Fitting a nanobody to a response regulator domain

The surface our nanobody covers is a helix and its neighbouring loops, with greasy side chains set among charged ones. It belongs to a response regulatory domain-containing protein from Hyphomicrobiales. Every structure and binding outcome here is a computational prediction, not a measurement.

The target: MNIQSILVVDDDENDQFICEYTIRKYDPSIRILKAFDGSEALDILHRETPDAIILDINMPVMNGFEFLDRYAEEFEVHAPVVAMLTSSHLGKDRERAMQYSFVKSYFEKPLQADHLRIMAELLDE

The starting nanobody: QVQLQESGGGLVQAGGSLRLSCAASGSIPTKVLMGWYRQAPGKQREFVAISAGSKSEYAGSVKGRFTISRDNAKNTVYLQMNSLEPEDTAVYYCNVWTEDGDYWGQGTQVTVSA

Structure prediction before any mutation:
Amino acid sequence: MNIQSILVVDDDENDQFICEYTIRKYDPSIRILKAFDGSEALDILHRETPDAIILDINMPVMNGFEFLDRYAEEFEVHAPVVAMLTSSHLGKDRERAMQYSFVKSYFEKPLQADHLRIMAELLDE
Amino acid sequence: QVQLQESGGGLVQAGGSLRLSCAASGSIPTKVLMGWYRQAPGKQREFVAISAGSKSEYAGSVKGRFTISRDNAKNTVYLQMNSLEPEDTAVYYCNVWTEDGDYWGQGTQVTVSA
Repeated sequence: MNIQSILVVDDDENDQFICEYTIRKYDPSIRILKAFDGSEALDILHRETPDAIILDINMPVMNGFEFLDRYAEEFEVHAPVVAMLTSSHLGKDRERAMQYSFVKSYFEKPLQADHLRIMAELLDE
Repeated sequence: QVQLQESGGGLVQAGGSLRLSCAASGSIPTKVLMGWYRQAPGKQREFVAISAGSKSEYAGSVKGRFTISRDNAKNTVYLQMNSLEPEDTAVYYCNVWTEDGDYWGQGTQVTVSA
């Protein structure tokens, strides 16, 4: 199954730019949705459910874990693949993120083609 | 069209340093990603480092040892490689990503001897 849409949640416009070009290089037909904080991400998710969410942990206002809590509590239907994308090497952050049933992967920045391939494979299940 | 010219490769002993340069010429957009990839014999090309605006990102295997930097006035990207190890031996490729294309240099050989 091909990924048709991805929501990228990251407050840093340069990280968003890296993700955009990586996704376009991987498959230019993928529709990219962008949110620059967790609140914007929740607003988008109330209107549509993407095939995947790429989520940064370290964001101001509403960090990635605060977003995951609200996404888990407030939504009955979740994106089939949520992947963390972070610069954190902390084992505690990985363990915490993987507690959410819809979080399927934990990747280190920057986004790479292999990450997208793994996410597409998870969608096939 | 973007054309890339790499330089700075060579032979160095383990623990040594090298600095790679890649000059980009042609029609270069203001919003551009510049980076470095490498390919060892018998392996697939792998990501090393990327620069986007003020953001720099690295492969885990080189983090702390390699530094990417960029001179926008000269459209040149650099890779400072410190604490080199034999496992860093590869052809290093400059890469420039634009919305119009994905451009690659011809590669420069880096060889790290034990």

Numbering runs sequentially along each chain, with no antibody scheme. Each step mutates the best design so far and is compared with it.

Step 1. Following E57Y in CDR2, predicted binding is enhanced. The binder's Glu57 touches the target's Pro110 but sits near a like charge, Asp15. Tyrosine hydrogen-bonds to that aspartate and lies against it, as well as Ile18, Lys109 and Pro110. Trading repulsion for a hydrogen bond and a broad ring probably explains the gain. We keep Tyr57.

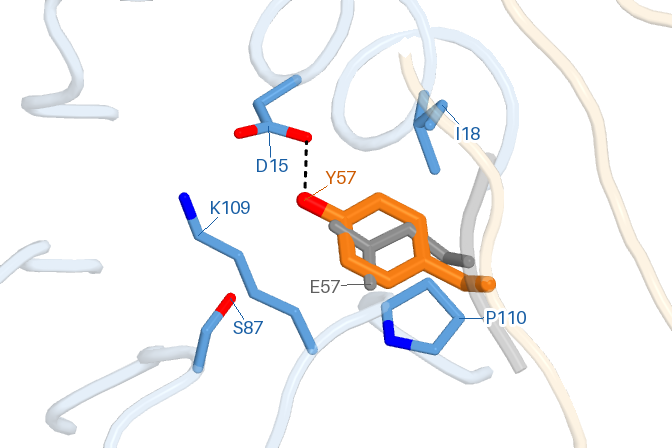
E57Y beside the target's Asp15, Ile18, Lys109 and Pro110, with the old side chain gray, the new one orange and target residues blue. Each close-up shows one of several predicted models, with close polar atoms joined by dashes; the text goes by what most predictions agree on, which may be fewer bonds.

Step 2. Once L33P, S54A, K55M and Y57V are made, the predicted interaction is severely undermined. No reliable pose emerges, so we can only ask what is removed: Leu33's cover over the target's Phe17, Ile18 and Tyr21, Lys55's salt bridges to Asp12 and Asp15, and Tyr57's hydrogen bond. Ser54 only grazes the target. We cannot apportion the blame.

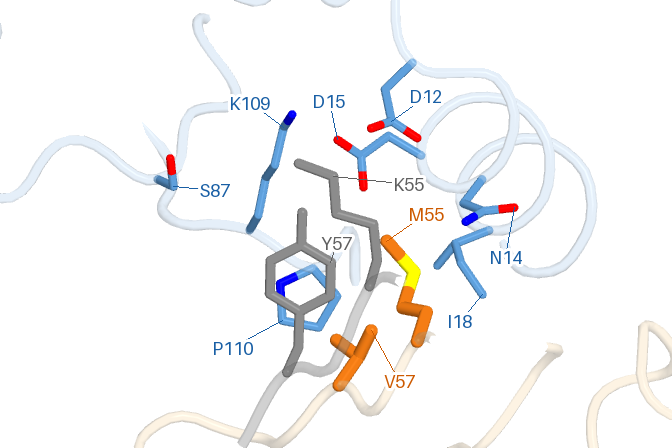
K55M and Y57V with the target's Asp12, Asn14, Asp15, Ile18 and Pro110.

Step 3. With K31F in CDR1, modelled affinity comes out about level. Lys31 rests on the target's Phe17, whereas phenylalanine finds no lasting contact. The binder's Val32 now meets Phe17, and its Asp102 engages the target's Tyr21, which may compensate. Lys31 stays.

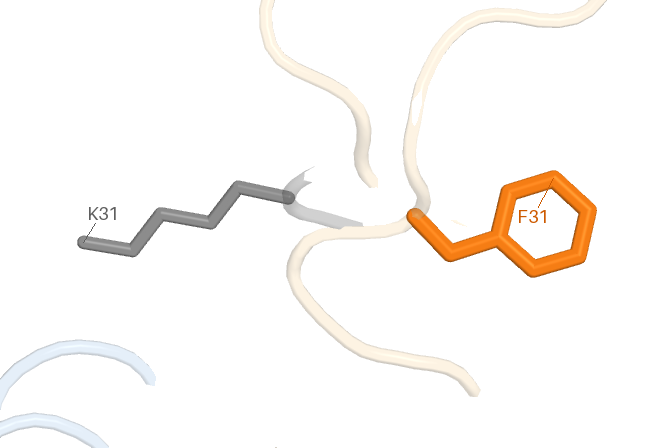
K31F, with the old binder laid onto the new pose and no target residue close enough to draw.

Step 4. What happens with Y57F is that predicted binding drops sharply. The ring still lies against the target's Ile18, Lys109 and Pro110, but without the hydroxyl, both the hydrogen bond and the packing with Asp15 vanish. That small polar group appears to matter greatly.

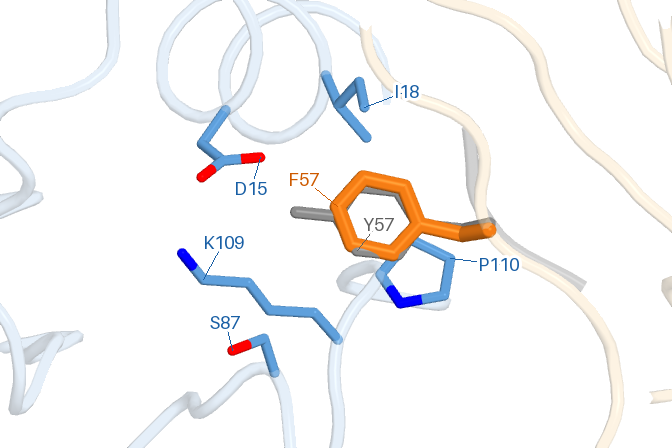
Y57F with the target's Asp15, Ile18, Lys109 and Pro110.

Step 5. Following Y57Q, predicted binding is greatly reduced. Glutamine keeps a hydrogen bond to the target's Asp15 and touches Ile18 and Pro110, but no longer packs against Asp15 or Lys109. Together with the phenylalanine result, this suggests the position needs both ring and donor.

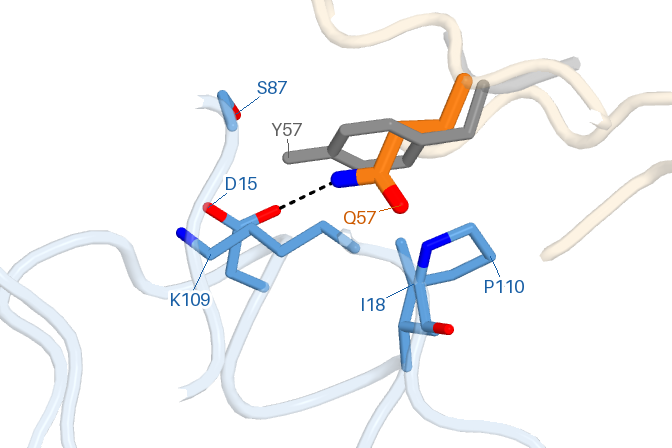
Y57Q with the target's Asp15, Ile18, Lys109 and Pro110.

Step 6. Once V32L and K55N are made, the modelled interaction is essentially preserved. Binder position 32 only brushes the target's Phe17 either way. Asn55 replaces lysine's salt bridges to the target's Asp12 and Asp15 with hydrogen bonds, so a neutral donor seems able to serve here. Neither mutation is kept.

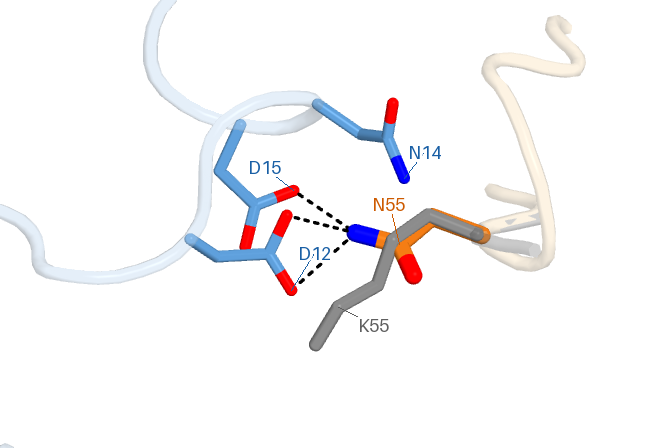
K55N with the target's Asp12, Asn14 and Asp15.

Step 7. With A52P in CDR2, predicted affinity is down. Ala52 touches the target's Ile18 and makes a backbone hydrogen bond to Asn14. Proline touches both, but that bond goes, and the binder's Lys55 loses its packing against Asn14 and Asp15. Perhaps the rigid ring unsettles the loop in this setting.

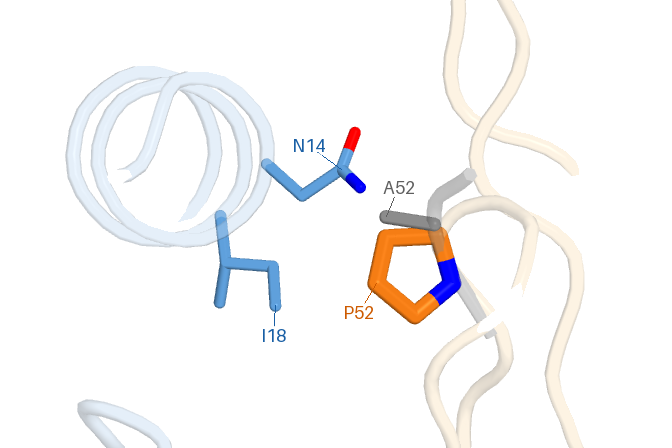
A52P with the target's Asn14 and Ile18.

Step 8. With L33D and A52L, predicted binding falls steeply. The model finds no trustworthy pose. Aspartate would put a charge where Leu33 covers the target's Phe17, Ile18 and Tyr21, and leucine might crowd Ala52's place by Ile18. Either could be responsible.

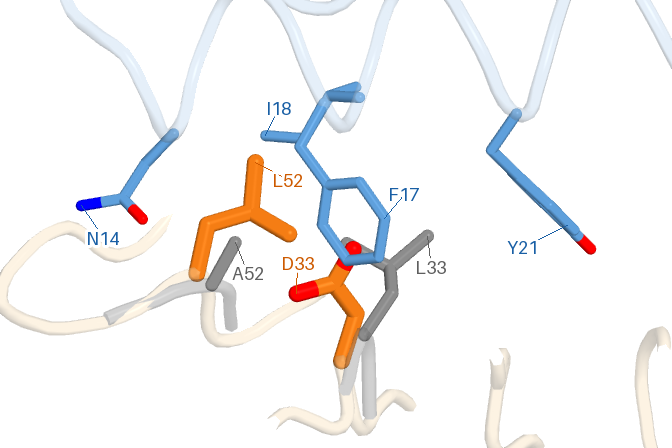
L33D and A52L, laid onto the earlier design's pose, with the target's Asn14, Phe17, Ile18 and Tyr21.

Step 9. Following V32M, A52P, N95L and W97I, predicted binding is roughly unaltered. Met32 makes no lasting contact, Leu95 gives up asparagine's hydrogen bond to the target's Tyr21, and Ile97 keeps tryptophan's contacts with Phe17 and Tyr21 but not Glu20. This time Pro52 retains the backbone bond to Asn14, so its cost may depend on context. New contacts, from the binder's Phe47 to Gln112 and its Glu99 to Phe17, may offset the losses. Nothing is carried forward.

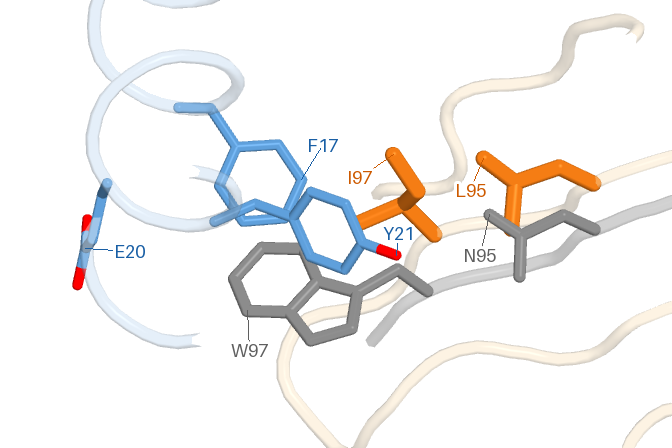
W97I and N95L with the target's Phe17, Glu20 and Tyr21.

Step 10. Once K31W, G53Q, K55N and W97V are made, the predicted interaction is weakened. Trp31 loses lysine's firm contact with the target's Phe17, and Gln53, like glycine, only skims Asn14. Asn55 keeps just hydrogen bonds to Asp12 and Asp15, while Val97 reaches Tyr21 but no longer Phe17 or Glu20. Thinner cover over Phe17 is a plausible cause, though no mutation is isolated.

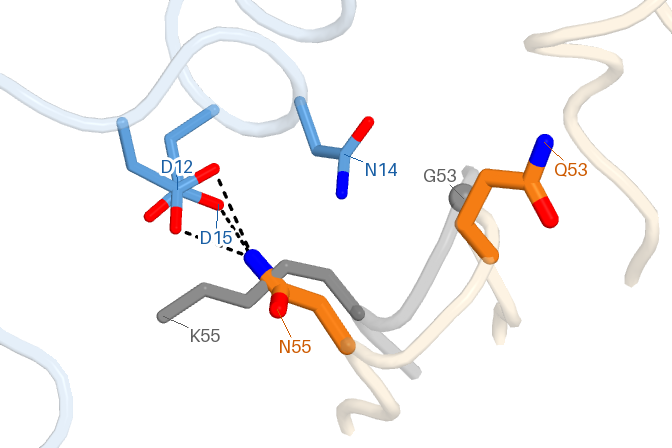
K55N and G53Q with the target's Asp12, Asn14 and Asp15.

Step 11. With S56I and E99R, computed affinity is up. Binder position 56 has no stable contact before or after, and Glu99 has none either. Arg99, however, reaches from CDR3 to lie on the target's Phe17 and form a salt bridge with Glu20, despite the like charge of Lys34 nearby. The contacts point to arginine, but the mutations are tested only as a pair. We keep both.

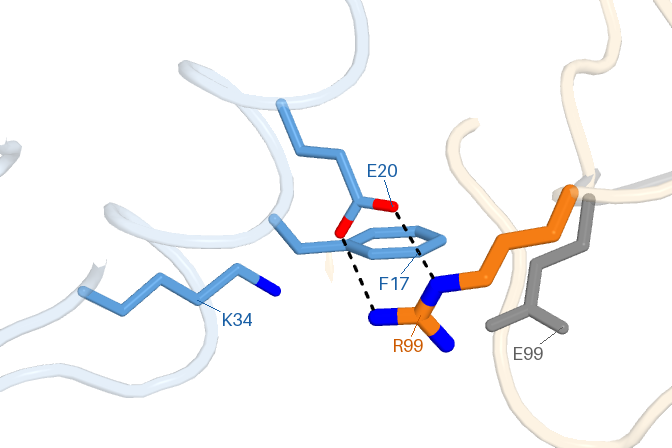
E99R with the target's Phe17, Glu20 and Lys34.

Step 12. What happens with T30G, A52V, T98N and D102E is that predicted binding goes up. Val52 extends alanine's packing on the target's Ile18 to Asn14 and Phe17. Glu102, longer than aspartate, turns glancing contacts into a hydrogen bond with Tyr21 and a salt bridge with Lys25. Gly30 stays off the target, and Asn98 only brushes Phe17. Better filling and reach probably help, but the credit belongs to the group, and all four go forward.

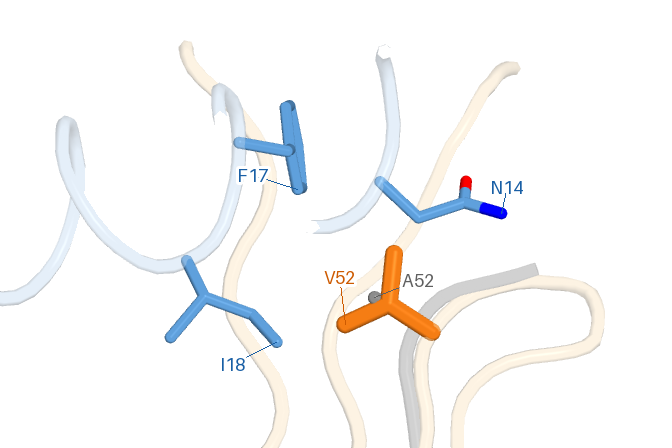
A52V with the target's Asn14, Phe17 and Ile18.

Step 13. Following N95R and N98L, predicted binding is much reduced. Arg95 still hydrogen-bonds to the target's Tyr21 and now packs against it, but brings positive charge near Lys25. The binder's Glu102 loses its hold on Tyr21, and Leu98 loses a faint touch on Phe17. Repulsion and crowding by arginine are plausible causes, though unproven.

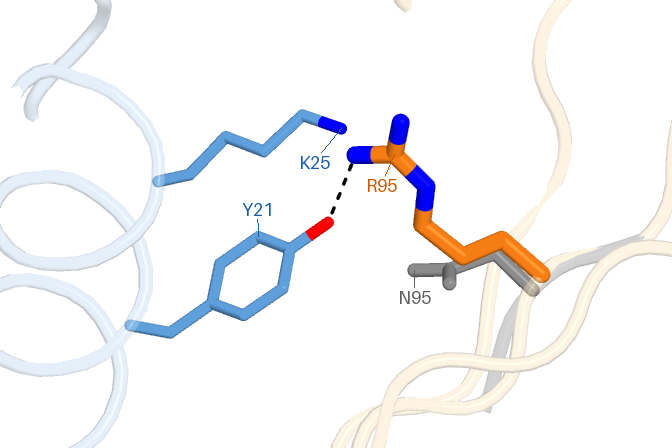
N95R with the target's Tyr21 and Lys25.

Step 14. Once V52Y is made, the modelled interaction is weakened. Tyrosine touches the same target residues as valine: Asn14, Phe17 and Ile18. Some contacts appear elsewhere, but the binder's Lys31 stops packing on Phe17, and its Glu102 on Tyr21. The larger ring may shift the fit, though the contacts give no clear explanation.

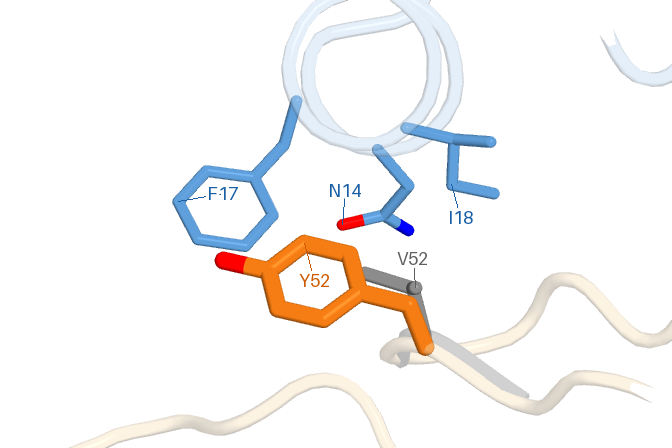
V52Y with the target's Asn14, Phe17 and Ile18.

Step 15. With K31R and G53D, predicted affinity is about flat. By now the binder's Lys31 forms a salt bridge with the target's Glu13, hydrogen-bonds to Asn14 and rests on Phe17. Arginine, also long and positive, does the same. Asp53 sits more closely against Asn14 than glycine does, with no evident net benefit. We keep neither.

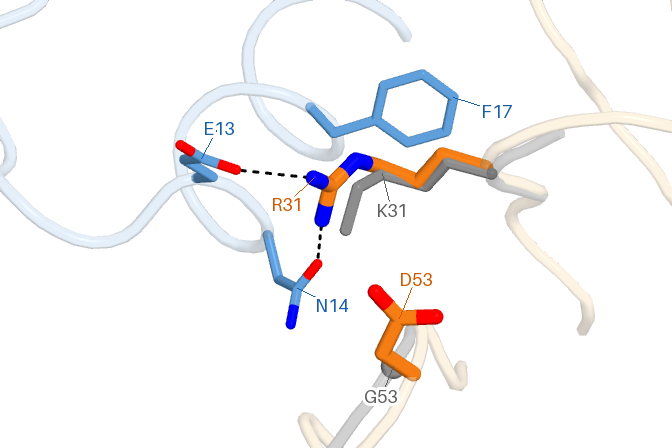
K31R and G53D with the target's Glu13, Asn14 and Phe17.

Step 16. With L33R, I50F, Y57N and N95D, predicted binding goes down. Arg33 keeps the target's Tyr21 but abandons Phe17 and Ile18. Asn57 touches only Pro110, losing the bond to Asp15, and Asp95 lets go of Tyr21. Phe50 adds Pro110 to isoleucine's contact with Ile18, apparently too little to offset those losses.

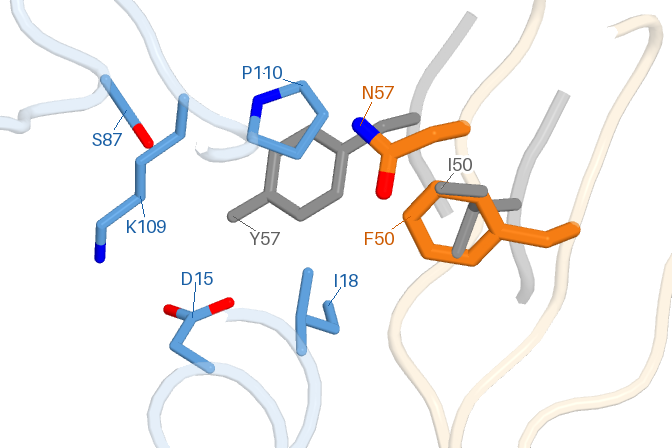
Y57N and I50F with the target's Asp15, Ile18, Lys109 and Pro110.

The best design overall is the one from step 12, carrying T30G, A52V, S56I, E57Y, T98N, E99R and D102E. It is predicted to bind far better than the start, with a confidently modelled interface.

Its sequence: QVQLQESGGGLVQAGGSLRLSCAASGSIPGKVLMGWYRQAPGKQREFVAISVGSKIYYAGSVKGRFTISRDNAKNTVYLQMNSLEPEDTAVYYCNVWNRDGEYWGQGTQVTVSA

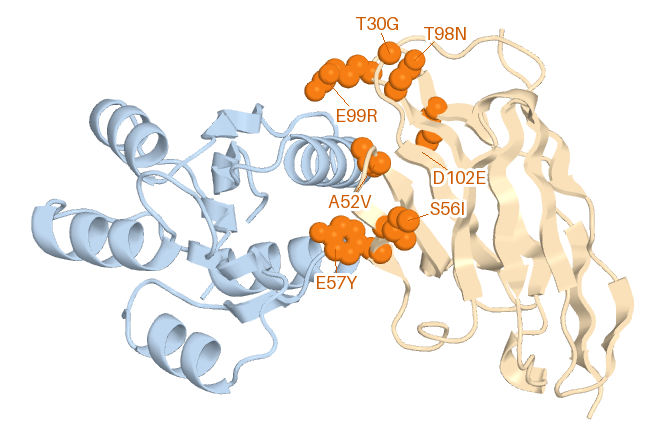
The final complex, with the target pale blue, the binder pale orange and side chains that differ from the start as orange spheres.

So what does this target want? The predictions favor hydrophobic cover over its Phe17, Ile18 and Tyr21, supplied by the binder's Leu33, Ile50, a compact Val52 and Trp97, with Phe47 resting on Pro110. Their clearest preference is tyrosine at binder position 57, offering a ring to the target's Ile18, Lys109 and Pro110 and a hydroxyl to Asp15.

Around that core, they favor complementary polar groups on the binder: lysine or arginine at 31 for the target's Glu13, a donor such as lysine at 55 for Asp12 and Asp15, arginine at 99 for Glu20, asparagine at 95 for Tyr21, and glutamate at 102 for Tyr21 and Lys25. They disfavor losing either half of Tyr57, and placing tyrosine, or proline on its own, at 52. More tentatively, since these mutations come in groups, they argue against charge or proline at 33 and against positive charge at 95, beside the target's Lys25.